# Minibinder substitutions against tyrosine-protein phosphatase yvh1

The target is tyrosine-protein phosphatase yvh1 isoform X1 from Copidosoma floridanum, possibly a single domain of it.

Target sequence: MHGYVYIHITQIKCKRCRSLLFTEEASPPLDSHGQLIKAGERSTKCNSDVPEECLFLAEENMPDWVQEVVDRENWIKGKLYCPLCHARIGSFDFVSTKKCNCGEYVPPPIRITYSKVDSPHR

Starting binder sequence: NIEIEKIELTEREELIMKYILRMLKEGSEEIDKDDLEKLIKSDKPLSELIMIERVKDGDEVSIVMKFFDQEIEMTETAFKKMMERAAKKLEEEQ

This is the structural model for those sequences.
Amino acid sequence: MHGYVYIHITQIKCKRCRSLLFTEEASPPLDSHGQLIKAGERSTKCNSDVPEECLFLAEENMPDWVQEVVDRENWIKGKLYCPLCHARIGSFDFVSTKKCNCGEYVPPPIRITYSKVDSPHR
Amino acid sequence: NIEIEKIELTEREELIMKYILRMLKEGSEEIDKDDLEKLIKSDKPLSELIMIERVKDGDEVSIVMKFFDQEIEMTETAFKKMMERAAKKLEEEQ
Repeated sequence: MHGYVYIHITQIKCKRCRSLLFTEEASPPLDSHGQLIKAGERSTKCNSDVPEECLFLAEENMPDWVQEVVDRENWIKGKLYCPLCHARIGSFDFVSTKKCNCGEYVPPPIRITYSKVDSPHR
Repeated sequence: NIEIEKIELTEREELIMKYILRMLKEGSEEIDKDDLEKLIKSDKPLSELIMIERVKDGDEVSIVMKFFDQEIEMTETAFKKMMERAAKKLEEEQ
């Protein structure tokens, strides 16, 4: 394990069109247990070495464009698309019966798929 | 220091909750739709069929709805928003 290559994720952009989706300052990325994901790190699935495919956002910090969709979908469930180019970015689910593999946590409600977004620097 | 409070629904809130159950049936893929349909169509008050608890764990507050073998957890904010939106839609139908 080597940490001398660091990736700062201060701006999260759409991979397809490069529009700004959110900043880490306004919408801190979380893991499936609701804990902050440190710069340059990716979380793993609960009780597993398998990398998570998404980062999570808390409801109190959701970007305005996400808030609009969530309101329109009555705070239940929906898909998230880039507000400029409409590429699929992620999803949200505020009502879940599924807990983490450990049985203790329900993941945060907003999911952003790693493969659909870009870091602002290297 | 977990604090649990049972939420009691007024007569109007039971109507709103039935609307929420319909929205969940249409919007959620994870909740058993047959169980939701049974709740929606029952002649019994929802207070006899659903336990709704406000669970406070430190600074975190969640709403847990229990019915049959199912347990649904959501944040207090999401629950309040669902209630508000269901109430609006119910009034628009009247």

All structures and binding effects described here are inferred by computation, not observed in experiments.

## The binder's loop, strand 4 and helix 3

The first mutant changes the binder's glutamate 30 to histidine, isoleucine 72 to tyrosine and threonine 75 to lysine, and comes out level with the starting design in the prediction. His30, in a loop, replaces a like-charge approach to target Asp93 with a hydrogen bond, and Lys75, on strand 4, trades a hydrogen bond to target Glu59 for a salt bridge. Tyr72, however, gives up packing on target Val95 and only grazes Thr97. Gains and losses may cancel, and the start remains the baseline.

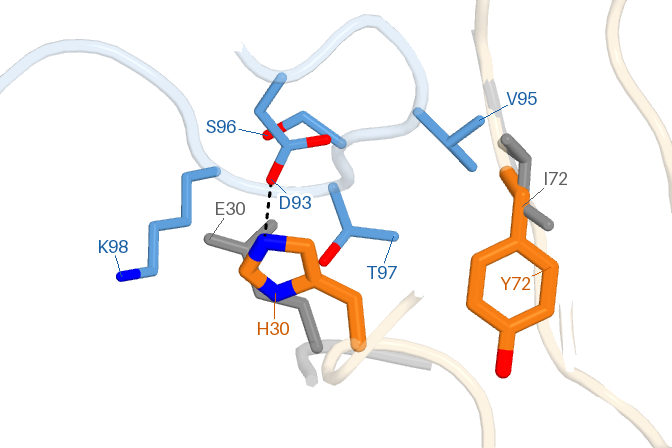
Glutamate 30 to histidine and isoleucine 72 to tyrosine near target Asp93, Val95 and Thr97, with old side chains in gray, new ones in orange and target residues in blue. Dashes in these pictures mark polar contacts in a single prediction; some don't hold up in repeat predictions, and the text doesn't count them.

Changing threonine 77 to glycine in helix 3 leaves predicted binding about the same. The threonine hydrogen-bonds to target Glu59 and rests against Glu59 and Trp75, whereas glycine scarcely reaches Glu59. Those contacts seem dispensable, or are offset by new packing of binder Ile72 and Met74 on target Thr97 and Val95, respectively. The baseline stands.

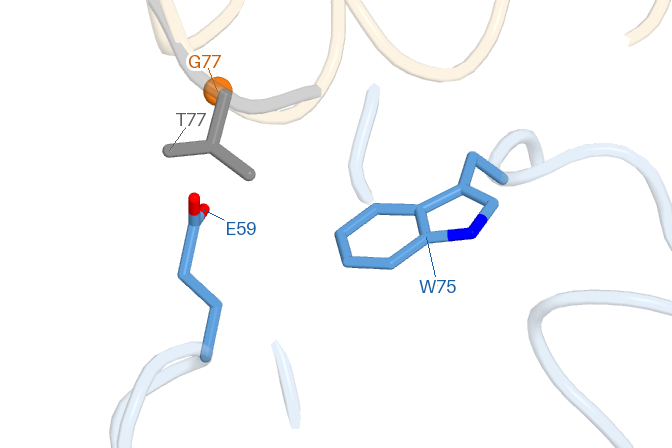
Threonine 77 to glycine, beside target Glu59 and Trp75.

Isoleucine 31 to leucine with lysine 81 to proline is predicted to impair binding. Ile31, in the loop, only brushes target Val95 and Thr97, while Lys81 lies against target Trp75. The mutant has no reliable bound model and is dropped. A proline could disrupt helix 3 as well as remove that packing, though the two substitutions are not separated.

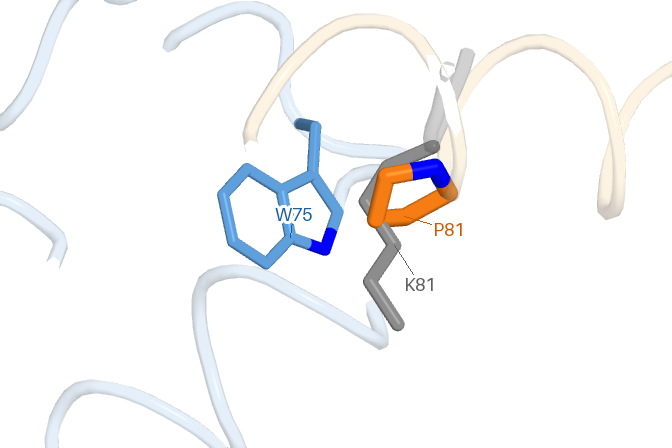
Lysine 81 to proline, beside target Trp75.

Glutamate 29 to proline comes out ahead in the prediction and becomes the baseline. Both residues make only glancing contact with target Lys77, so the contacts do not explain the gain. Proline restricts the backbone and may influence how this loop sits.

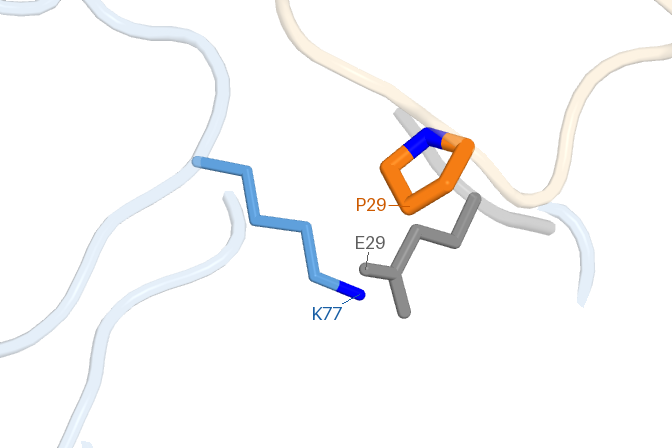
Glutamate 29 to proline, near target Lys77.

## Helix 1 and strand 4

With isoleucine 72 to valine, the mutant is neither superior nor inferior by the score, and it is not retained. Ile72 packs against target Val95, while the shorter valine just skims Val95, Ser96 and Thr97. Close packing from this strand position appears to matter little.

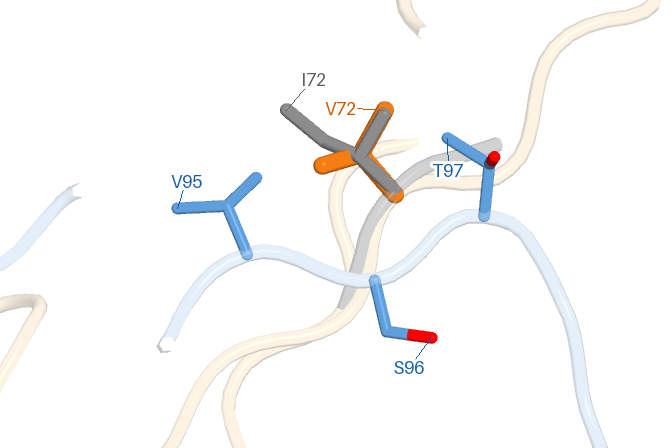
Isoleucine 72 to valine, near target Val95, Ser96 and Thr97.

Methionine 23 to arginine is predicted to diminish binding sharply and is discarded. Met23 extends from helix 1 to lie against target Asn74, and with arginine the complex cannot be modelled with confidence. The site may suit a flexible, uncharged side chain and leave a large charged group poorly solvated.

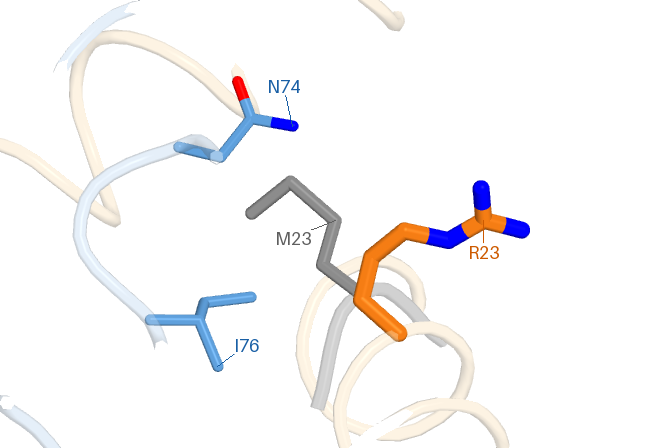
Methionine 23 to arginine, near target Asn74 and Ile76.

Aspartate 43 to glycine with glutamate 73 to isoleucine makes no appreciable difference to predicted binding, and neither is kept. Loop position 43 has no persistent target contact in either form. Position 73, on strand 4, retains its backbone-to-backbone hydrogen bond with target Ser96, an interaction that needs no particular side chain.

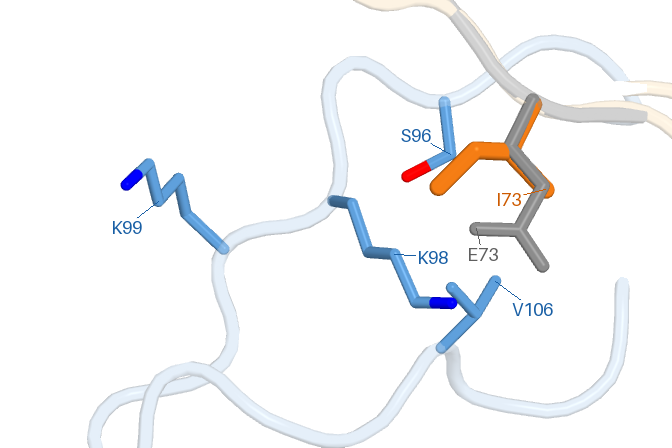
Glutamate 73 to isoleucine, near target Ser96, Lys98, Lys99 and Val106.

A mutant combining leucine 24 to tyrosine, serine 28 to asparagine and isoleucine 72 to leucine falls far behind in the prediction and is set aside. In the baseline, Leu24 of helix 1 sits against target Ile76 and Val95, Ser28 lightly touches Ile76, and Ile72 also meets Val95. No dependable bound arrangement emerges for the mutant. Tyrosine may be too bulky for the hydrophobic site of Leu24, but no single substitution can be blamed.

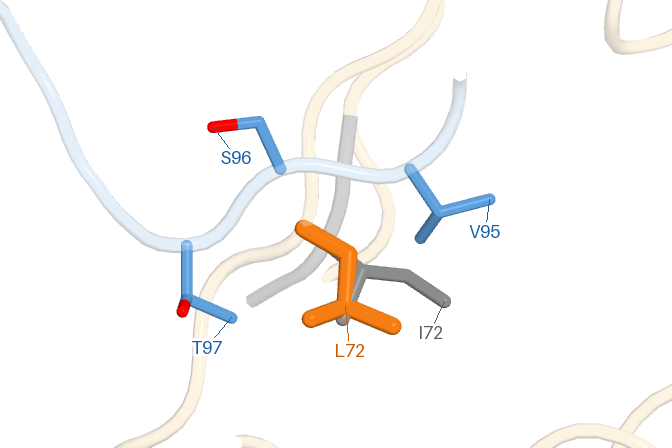
Isoleucine 72 to leucine, near target Val95, Ser96 and Thr97.

## The loop facing target Lys77 and Asp93

Glutamate 30 to tryptophan is markedly inferior by the score and is not adopted. In the current baseline, Glu30 forms a salt bridge with target Lys77 and a hydrogen bond with Thr97, although it lies near the like-charged Asp93. Tryptophan loses both bonds, instead hydrogen-bonding to Asp93 and leaning on Ser96 and Lys98. Its large, rigid ring may be hard to accommodate in this polar setting.

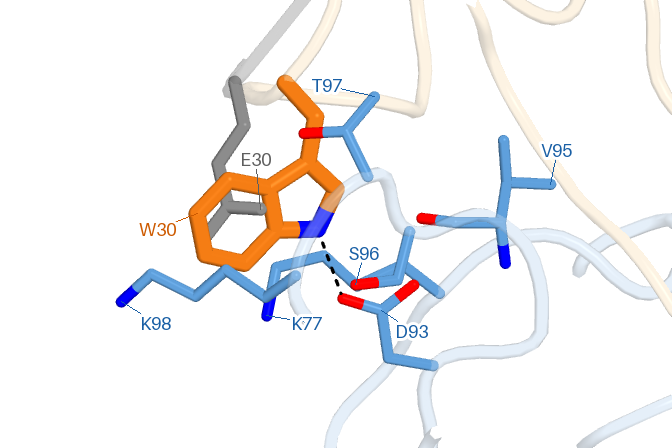
Glutamate 30 to tryptophan, among target Lys77, Asp93, Ser96, Thr97 and Lys98.

Glutamate 30 to lysine comes out even in the prediction, so the baseline is unchanged. Lysine also loses the bonds to target Lys77 and Thr97, but turns the repulsion from Asp93 into a salt bridge. With both charges nearby on the target, either sign can apparently find a partner.

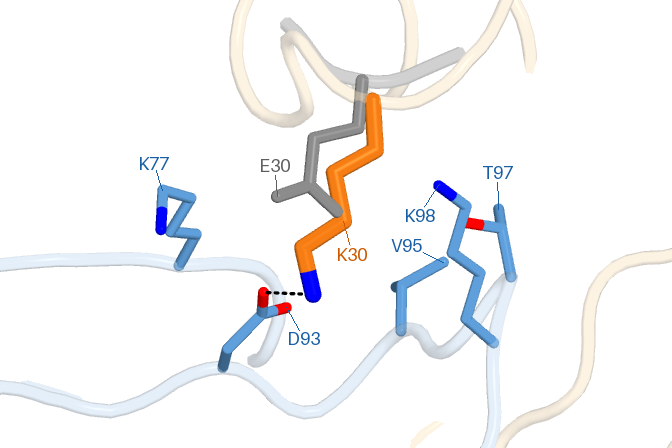
Glutamate 30 to lysine, near target Lys77, Asp93 and Thr97.

Serine 28 to histidine together with glutamate 73 to isoleucine is predicted to boost binding, and both enter the baseline. Where serine hardly reached target Ile76, His28 packs against Ile76, Lys77, Asp93 and Val95 and hydrogen-bonds to Asp93 and the backbone of Val95. Ile73 preserves the backbone bond to target Ser96, while binder Glu30 loses its salt bridge to Lys77. Histidine, offering both a flat ring and polar nitrogens, is the likelier contributor, since Ile73 appeared earlier in a neutral pair, but it is not tested alone.

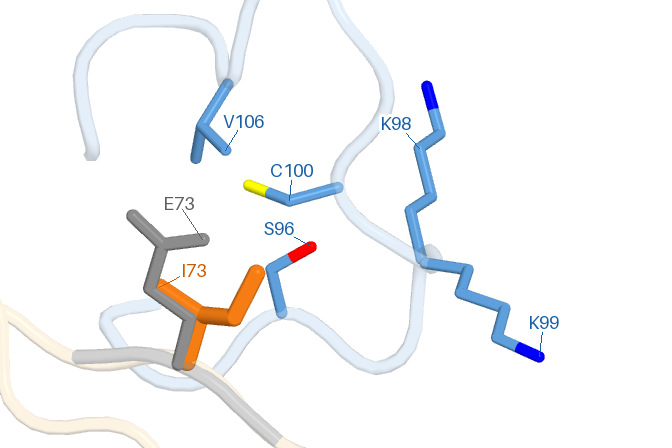
Glutamate 73 to isoleucine, near target Ser96, Lys99 and Val106.

Predicted binding holds steady when proline 29 is changed to aspartate, and proline stays. Its packing on target Lys77 gives way to a salt bridge, binder Glu30 regains its own bridge to Lys77, and binder Met82 meets target Val95. These additions bring no net benefit, perhaps because solvent-exposed ion pairs are often weak. Proline is evidently not the only workable residue here.

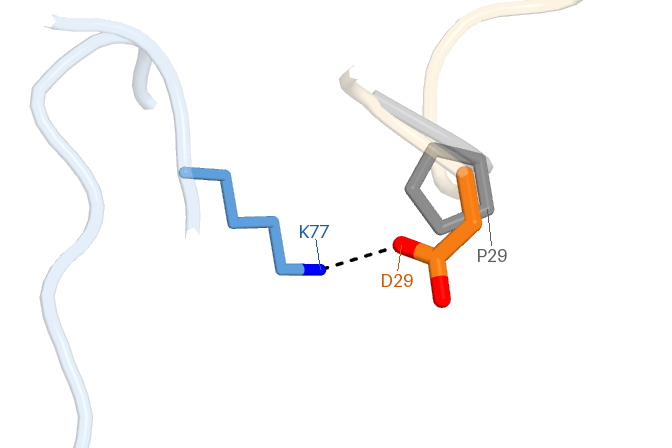
Proline 29 to aspartate, beside target Lys77.

## Helix 3 and the loop around position 30

The combination of isoleucine 72 to valine, arginine 85 to lysine and glutamate 93 to alanine is superior by the score and becomes the baseline. Val72 maintains packing on target Val95, and binder position 93 has no lasting target contact before or after. Lys85, in helix 3, keeps arginine's packing and hydrogen bond with target Asn74 and adds a bond to the backbone of Asp71, which arginine made in the starting design but not in the preceding baseline. That bond may help, although the substitutions' shares are unresolved.

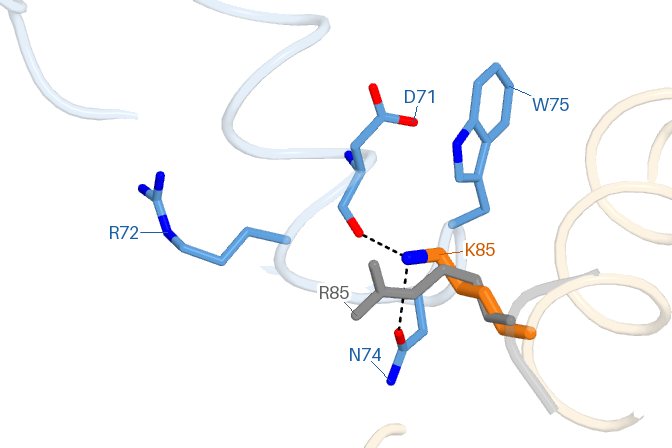
Arginine 85 to lysine, near target Asp71, Asn74 and Trp75.

Glutamate 14 to aspartate with glutamate 30 to aspartate is predicted neither to improve nor to impair binding, and is not carried forward. Position 14 in helix 1 makes no stable target contact either way. Asp30 remains close to target Asp93, so shortening the side chain leaves the like-charge pairing in place.

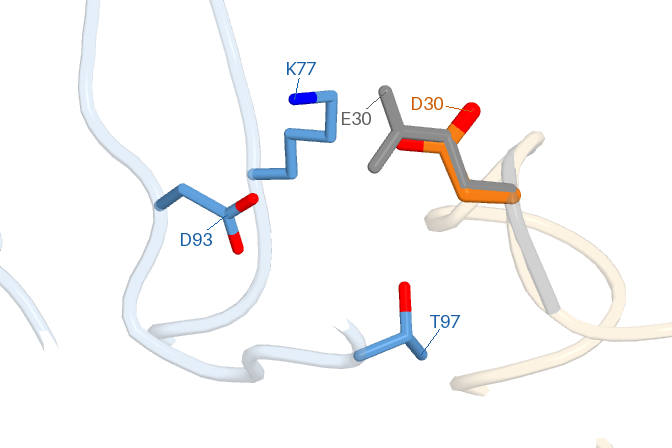
Glutamate 30 to aspartate, near target Lys77, Asp93 and Thr97.

Alanine 78 to leucine is predicted to impair binding severely, and alanine is kept. Its methyl group in helix 3 nestles against target Trp75 and Phe94, whereas the leucine mutant yields no trustworthy complex. The space beside these aromatic rings is probably too tight for a larger side chain, even a hydrophobic one.

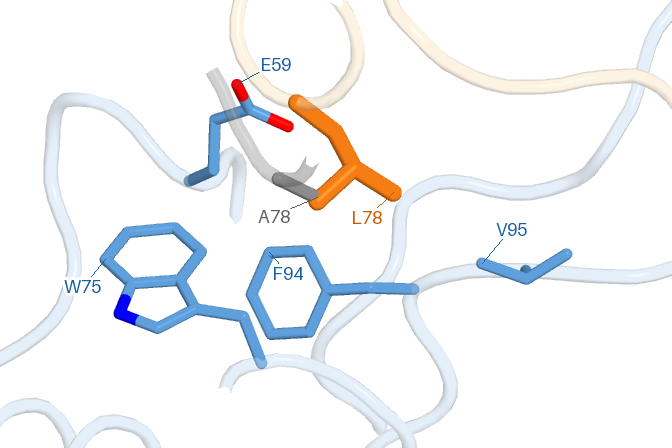
Alanine 78 to leucine, beside target Trp75 and Phe94.

Glutamate 30 to arginine, isoleucine 31 to threonine and lysine 85 to phenylalanine together come out far behind in the prediction and are rejected. Arg30 escapes the repulsion from target Asp93, but neither it nor Thr31 holds a target contact, and binder Val72 loses its packing on target Val95. Phe85 still rests on target Asn74 but cannot donate lysine's hydrogen bonds to Asn74 and Asp71. Any of these losses could contribute.

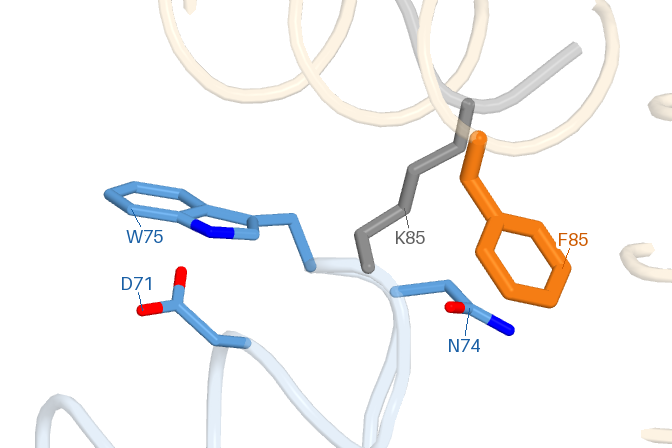
Lysine 85 to phenylalanine, near target Asp71, Asn74 and Trp75.

## The interface as a whole

The best design carries Pro29, His28, Ile73, Val72, Lys85 and Ala93. It comes out far ahead of the start in the prediction, with a confidently modelled interface.

Final binder sequence: NIEIEKIELTEREELIMKYILRMLKEGHPEIDKDDLEKLIKSDKPLSELIMIERVKDGDEVSIVMKFFDQEVIMTETAFKKMMEKAAKKLEEAQ

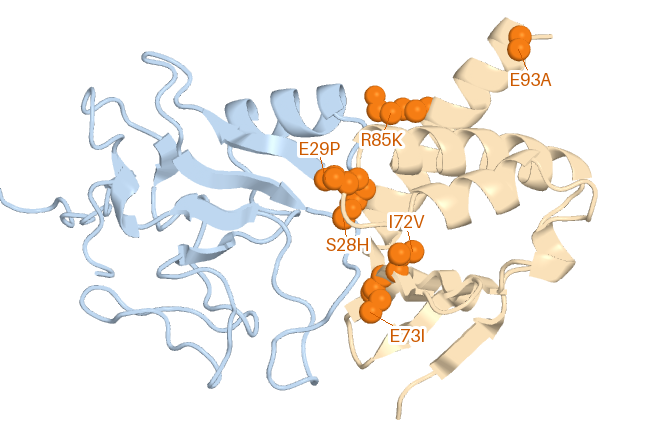
The whole final complex, with the target in pale blue, the binder in pale orange and side chains that differ from the start as orange spheres.

The predictions favor close nonpolar packing on target Trp75, Ile76, Phe94 and Val95, supplied by binder Leu24, Val72, Met74, Ala78, Met82 and Lys81. Position 78 appears to need a small side chain, and position 23, against target Asn74, prefers methionine to arginine. Around this patch, the favored designs have a histidine at 28 that both packs and bonds near target Asp93 and Val95, and a hydrogen-bond donor at 85 for target Asn74 and the Asp71 backbone. The binder's backbone at 73 pairs with target Ser96, while its Thr75 and Thr77 meet target Glu59 and seem more tolerant of change.

In the loop, the predictions favor proline over glutamate at 29, with aspartate comparable to proline on a later baseline, and accept either glutamate or lysine at 30. Added salt bridges bring no clear predicted gain. The substitutions to avoid are arginine at 23, tryptophan at 30 and leucine at 78. Tyrosine at 24, proline at 81 and phenylalanine at 85 are also suspect, though each appears only alongside other substitutions.